User: What surface does this nanobody cover on the bacterial tRNA(fMet)-specific endonuclease VapC?

Target: MKLLIDANVLLDVLQNREPHVQSSSVVWKLCETEKAKGYVSALTFANLVYIMRKELEPKKIKETLDALSLIFEFSDFNVSDLTHAAELEWDDFEDALQSVTAERVHADYIITRNVRDFTKSKVVAFTPSELIARI

Starting nanobody: EVQLVESGGGLVQPGGSLTLSCAASGSISVILTMAWYRQAPGKKRELVATINFFGSTSYMDSVKGRFTISRDNAKNSVYLQMNSLRAEDTAVYYCAAHTLSPDDLLGDHWGQGTLVTVSS

Structure prediction before any mutation:
Amino acid sequence: MKLLIDANVLLDVLQNREPHVQSSSVVWKLCETEKAKGYVSALTFANLVYIMRKELEPKKIKETLDALSLIFEFSDFNVSDLTHAAELEWDDFEDALQSVTAERVHADYIITRNVRDFTKSKVVAFTPSELIARI
Amino acid sequence: EVQLVESGGGLVQPGGSLTLSCAASGSISVILTMAWYRQAPGKKRELVATINFFGSTSYMDSVKGRFTISRDNAKNSVYLQMNSLRAEDTAVYYCAAHTLSPDDLLGDHWGQGTLVTVSS
């Protein structure tokens, strides 16, 4: 089972966001134990760095990202992905890019708390709780 | 490899104050959440206070306004300032941390506990 993991699922655990942290932690554990293959886009990677800079020095940020790479696989994007996402003409370009990335890595699902943002996605989006209910 | 060491427990009179400290050591990429739990004899363990990576806090109702949790990310340490102590606060206090590390990945760790006795 291949998953594209949206930033909010990562932040739920990183920031202990109640009530979401419990279900998002299960998704993290599925990826950590290789019951699922979790992909995180390069866009999400950059957003995590931006958030962590508020509290961490660059060396500690690198250490944290290295540890995350043992749980998740970071996925590139290329000019083709950007062009494809732009052609979708979604209001939120970043969400369109996430959808295109999910297609390219052949993800079975996008995992996000904001499933409504992905109603036009070819790859079906579930919340962490919805994914857990199906397995 | 991650170890938590509590200190600062002891005997105090009602209305008194104590500061508990907890230091995390080992190979730690980041401490995501730190928390204090307590367990009185014959009772279930209960969550007292939490502090996340960005300093956002939560407290159980009975300690709000009396207890303050804080953390020092540079020292990998968390503190619990306990004021206006009552007999009902008597318990073993445990430090807990939710961490990300290269060795254990996403993990939960506990200290050995420190006894707080509030005696009239």

Advisor: It covers a mostly helical surface that mixes hydrophobic side chains with charged and polar ones. Numbering runs sequentially along each chain, with no antibody scheme. The binder's CDR1 loop meets target Leu14, Asn16, Lys60, Glu63 and Thr64, while CDR2 lies against Gln15, Ile51, Glu55 and Leu56. CDR3 covers target Val13, Trp28, Glu32, Ala67, Leu68, Leu70 and Ile71. All structures and outcomes here come from a model that predicts and scores interfaces, and none is measured.

User: What does S29G do in CDR1?

Advisor: S29G gives a predicted gain. Binder Ser29 rests against target Glu63, whereas Gly29 makes a backbone hydrogen bond to target Lys60, replacing the one from binder Ile28. Binder Val30 shifts from target Thr64 to Leu56 and Lys60, and binder Leu100 picks up target Trp28. Glycine's backbone freedom may let the loop settle more comfortably against the helix. This variant becomes the current lead.

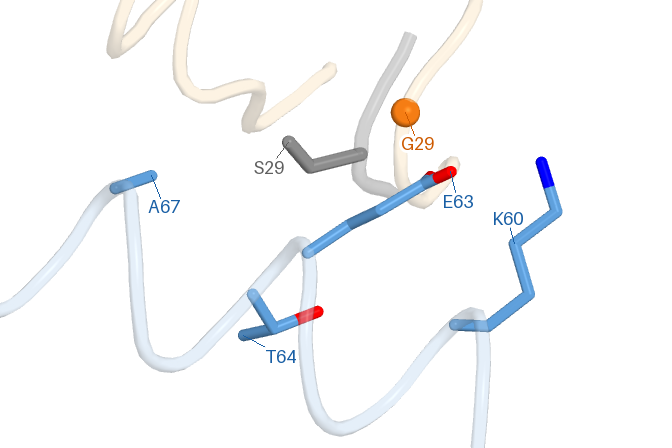
S29G beside target Lys60, Glu63, Thr64 and Ala67, with the old side chain gray, the new one orange and target residues blue. The close-ups each come from a single predicted structure, whose polar contacts are dashed; the text counts only contacts that most of the models share.

User: How does L100P in CDR3 compare?

Advisor: It is predicted to bind far more weakly than the current lead. Binder Leu100 sits among target Trp28, Ala67 and Leu68, and with proline the model cannot place the binder reliably. Proline has less reach and constrains the backbone, so it probably both vacates this hydrophobic patch and distorts the loop. Leu100 stays.

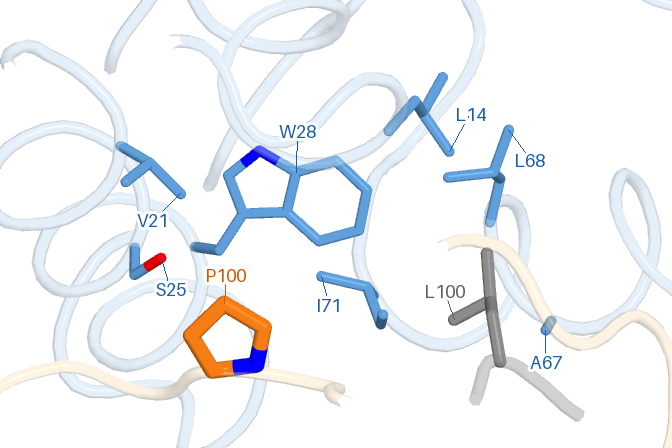
L100P laid onto the earlier design's pose, near target Trp28, Ala67, Leu68 and Ile71.

User: What about G29Y?

Advisor: G29Y is inferior by the score, so glycine remains. Binder Gly29 hydrogen-bonds to target Lys60 through its backbone, but the tyrosine variant has no dependable pose from which to read contacts. A bulky ring may be hard to fit where the loop approaches the helix so closely.

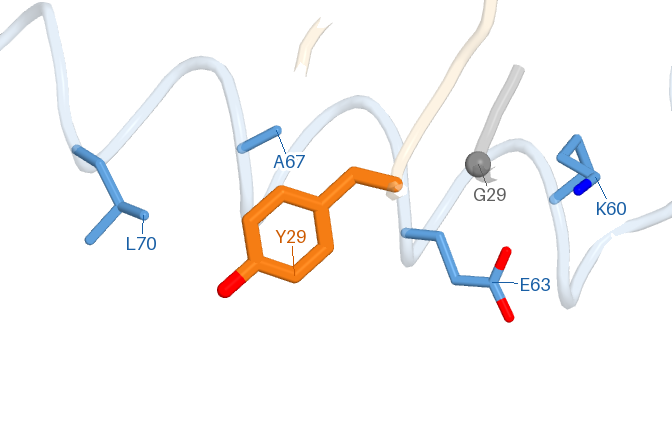
G29Y with target Lys60, Glu63, Ala67 and Leu70.

User: And P102H in CDR3?

Advisor: That edit brings a large predicted loss and is dropped. In the current lead, binder Pro102 lies against target Glu63 and Asp66, while the placement of the histidine variant is uncertain. Histidine might look suited to acidic neighbours, but it is mostly uncharged at neutral pH. Proline's compact ring may also hold the loop in a useful shape.

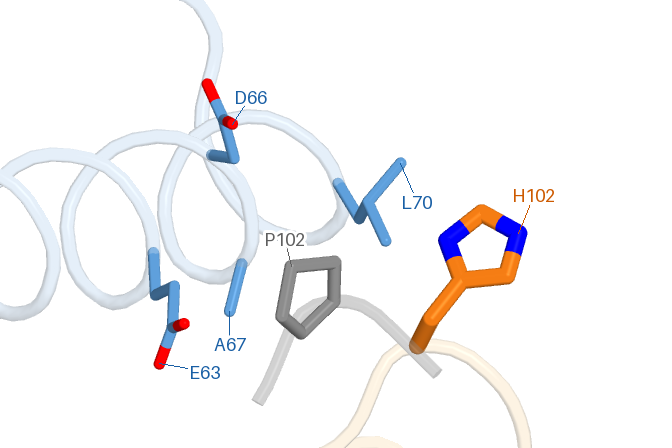
P102H with target Glu63, Asp66, Ala67 and Leu70.

User: What happens with V30S in CDR1?

Advisor: V30S is expected to reduce affinity. Binder Val30 touches target Leu56 and Lys60, and serine leaves the model unsure of the complex. Leucine and the carbon stem of lysine both offer nonpolar surface, which a small hydroxyl side chain probably covers less well. The current lead keeps valine.

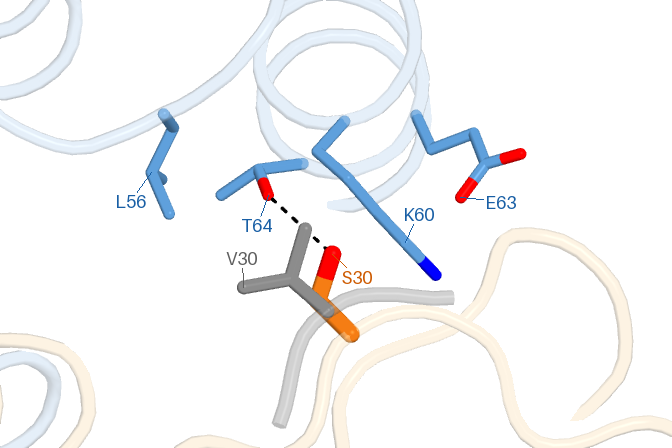
V30S with target Leu56, Lys60, Glu63 and Thr64.

User: How does G29T fare?

Advisor: This variant is less likely to bind, by the model, and is set aside. No trustworthy pose shows whether the backbone bond from binder position 29 to target Lys60 survives. Threonine is much smaller than tyrosine, yet both trail glycine, as serine does. That suggests even a modest side chain crowds or restricts the loop.

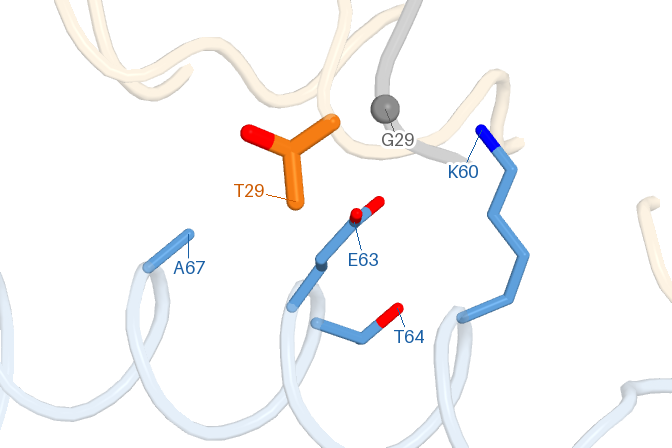
G29T with target Lys60, Glu63, Thr64 and Ala67.

User: What does S101L do in CDR3?

Advisor: It is far inferior to the current lead by the score. Binder Ser101 only grazes target Ala67, and the leucine variant cannot be positioned with confidence. So faint a contact does not explain so large an effect, though a bigger side chain might disturb the loop between binder Leu100 and Pro102. Serine is retained.

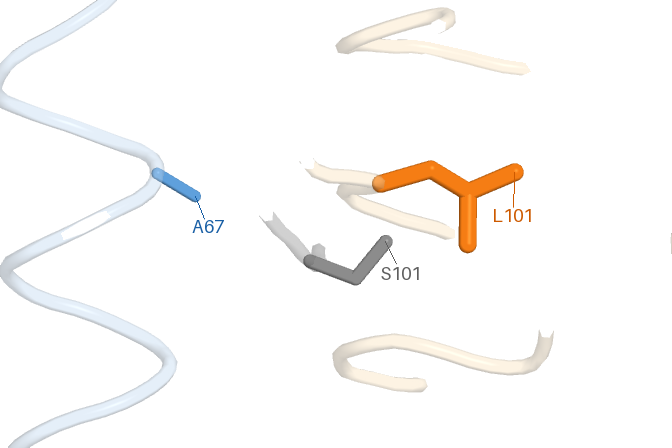
S101L beside target Ala67.

User: And S101G at the same position?

Advisor: S101G also gives a large predicted loss and is not kept. It removes the side chain that sits near target Ala67, and no reliable complex emerges. Bulk alone cannot account for both leucine and glycine. Serine's small size together with its hydroxyl may support the loop's own shape, although the target contacts do not show this.

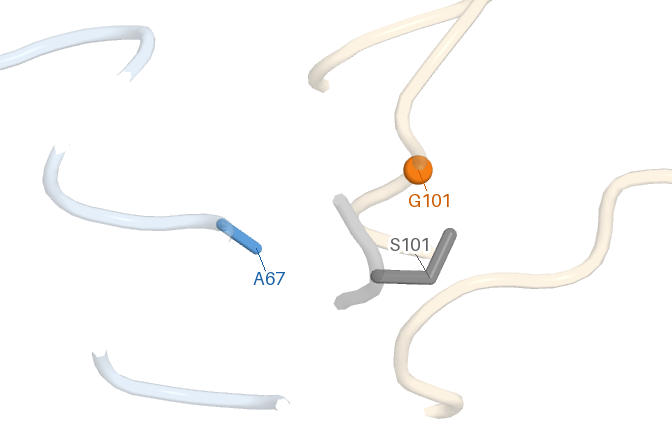
S101G beside target Ala67.

User: What is the effect of F54H in CDR2?

Advisor: The variant is predicted to bind more weakly, leaving the current lead unchanged. Binder Phe54 lies across target Gln15, Ile51 and Glu55, while the histidine version has no well-defined placement. Histidine keeps a flat ring but is more polar, so hydrophobic character may be what this spot favors.

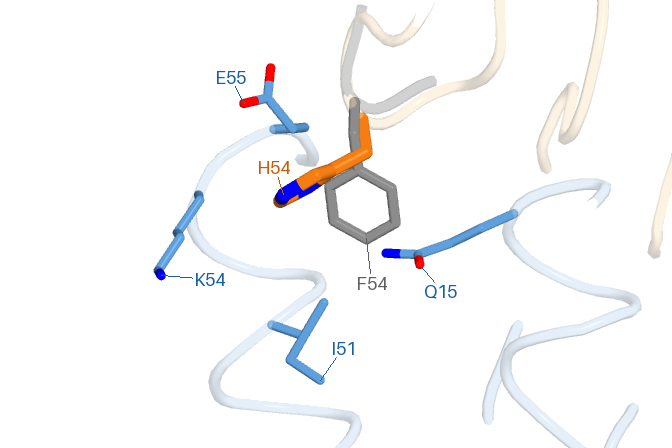
F54H with target Gln15, Ile51, Lys54 and Glu55.

User: How about L105K in CDR3?

Advisor: L105K is expected to reduce affinity sharply. Binder Leu105 nestles against target Glu32, Ala67, Leu70 and Ile71, and with lysine the binding arrangement is unresolved. Lysine could in principle pair with Glu32, but the rest of the patch is nonpolar, and burying a charge there is probably costly. Leucine stays.

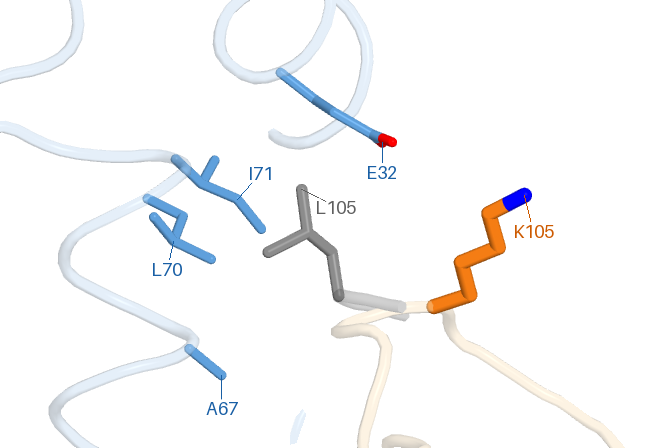
L105K with target Glu32, Ala67, Leu70 and Ile71.

User: What does the L105G trial show?

Advisor: That variant is much less likely to bind, by the model, and is discarded. Glycine has no side chain to cover target Leu70 and Ile71, and again no convincing pose appears. Since glycine adds no charge, the two edits at binder position 105 together suggest that leucine's hydrophobic bulk itself matters.

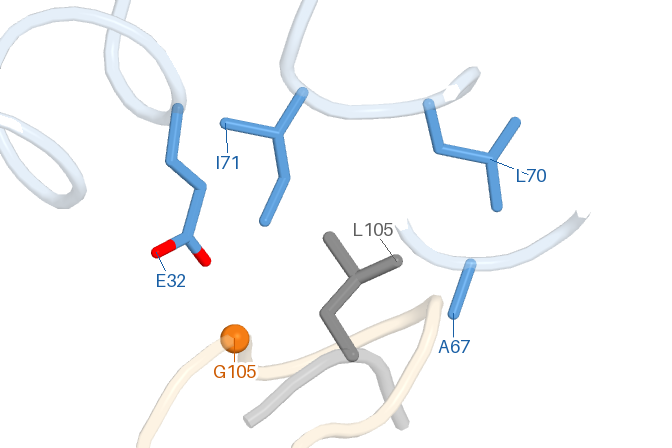
L105G with target Glu32, Ala67, Leu70 and Ile71.

User: What is the effect of F54I in CDR2?

Advisor: The variant is predicted to bind more tightly. Of phenylalanine's target partners Gln15, Ile51 and Glu55, binder Ile54 keeps only Glu55. Elsewhere, binder Phe53 gains target Leu14, and binder Leu106 forms backbone hydrogen bonds to target Lys29 and Glu32. Binder Pro102 loses target Asp66, and binder Leu105 loses target Ala67.

Isoleucine is smaller than phenylalanine and, unlike histidine, strongly nonpolar. The benefit may come from letting the rest of the binder seat differently, since position 54 itself touches less. F54I joins S29G in the current lead.

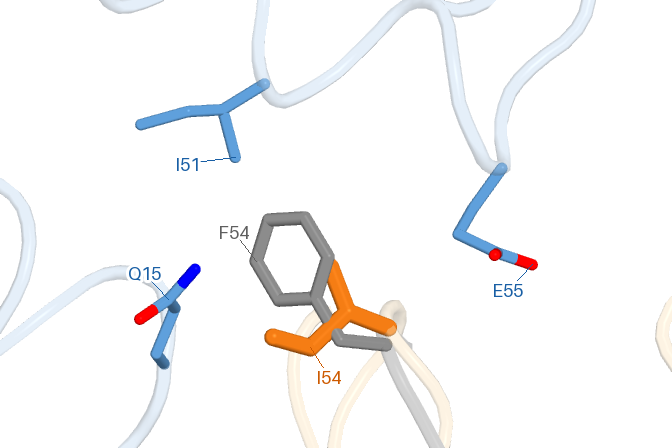
F54I with target Gln15, Ile51 and Glu55.

User: How does S101H compare?

Advisor: It produces a large predicted loss, so serine remains. Binder His101 just brushes target Ala67, as Ser101 does, but binder Leu100 loses target Trp28, and binder Leu106 loses its backbone bond to target Lys29. Alongside the leucine and glycine results, this suggests that Ser101 helps position other parts of CDR3.

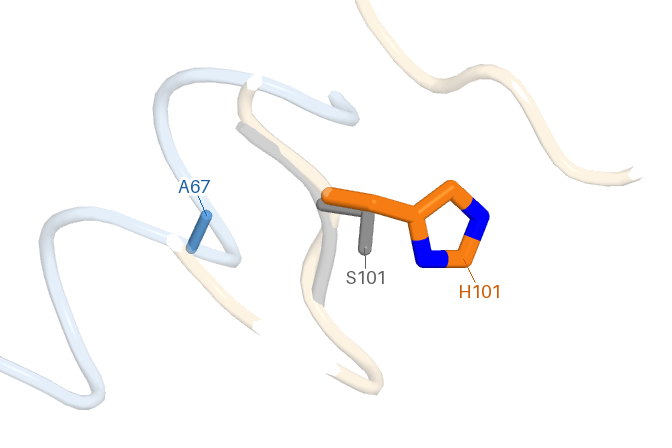
S101H beside target Ala67.

User: What happens with G29D?

Advisor: G29D is inferior by the score and is not carried forward. The binder adopts a different pose, in which Asp29 has no consistent target partner and the backbone bond to target Lys60 is gone. A nearby lysine therefore does not guarantee a salt bridge. As with serine, tyrosine and threonine, the loop seems to fit better without a side chain here.

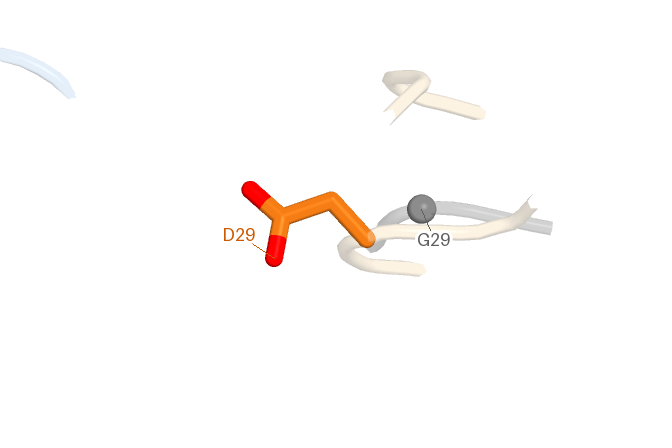
G29D with the old binder laid onto the new pose and no target residue close enough to be drawn.

User: And H98R in CDR3?

Advisor: H98R is expected to enhance affinity greatly. Binder His98 makes only glancing contact with target Val13, whereas Arg98 hydrogen-bonds to target Ser25. Binder Pro102 also regains target Asp66, while binder Leu100 gives up target Leu68. Arginine's length and hydrogen-bonding tip probably let it reach a polar partner that histidine cannot. The edit enters the current lead.

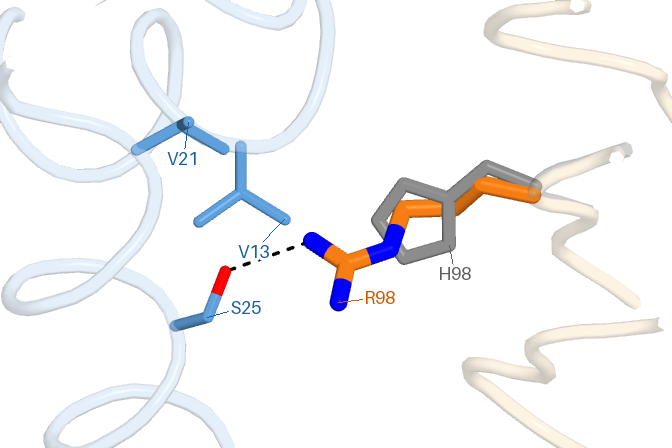
H98R with target Val13, Val21 and Ser25.

User: Which design ranks highest overall?

Advisor: It is S29G+F54I+H98R, which is far superior to the start by the score and has a confidently predicted interface.

Sequence: EVQLVESGGGLVQPGGSLTLSCAASGSIGVILTMAWYRQAPGKKRELVATINFIGSTSYMDSVKGRFTISRDNAKNSVYLQMNSLRAEDTAVYYCAARTLSPDDLLGDHWGQGTLVTVSS

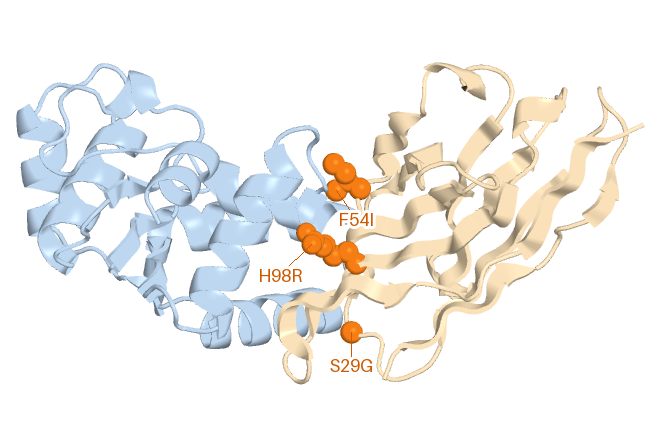
The whole final complex, with the target pale blue, the binder pale orange and the side chains changed by S29G+F54I+H98R as orange spheres.

User: What does this target want from a binder?

Advisor: The predictions favor a largely hydrophobic CDR3, with binder Leu100 on target Trp28 and Ala67, Leu105 on target Leu70 and Ile71, and compact Pro102 against target Glu63 and Asp66. They also favor a long hydrogen-bond donor, arginine, at binder position 98 to reach target Ser25, and serine at 101 despite its minimal contact.

In the binder's other loops, they favor glycine at 29 for a backbone bond to target Lys60, nonpolar valine at 30 beside target Leu56, and aliphatic isoleucine at 54 against target Glu55. Binder Leu32, Thr33, Asn52, Phe53 and Leu106 also contribute modelled contacts, though no trial varies them.

By the model, the things to avoid in the binder are side chains at 29, polar replacements at 30 or 54, proline at 100, histidine at 102, a charge or a gap at 105, and treating Ser101 as free to change because it touches so little.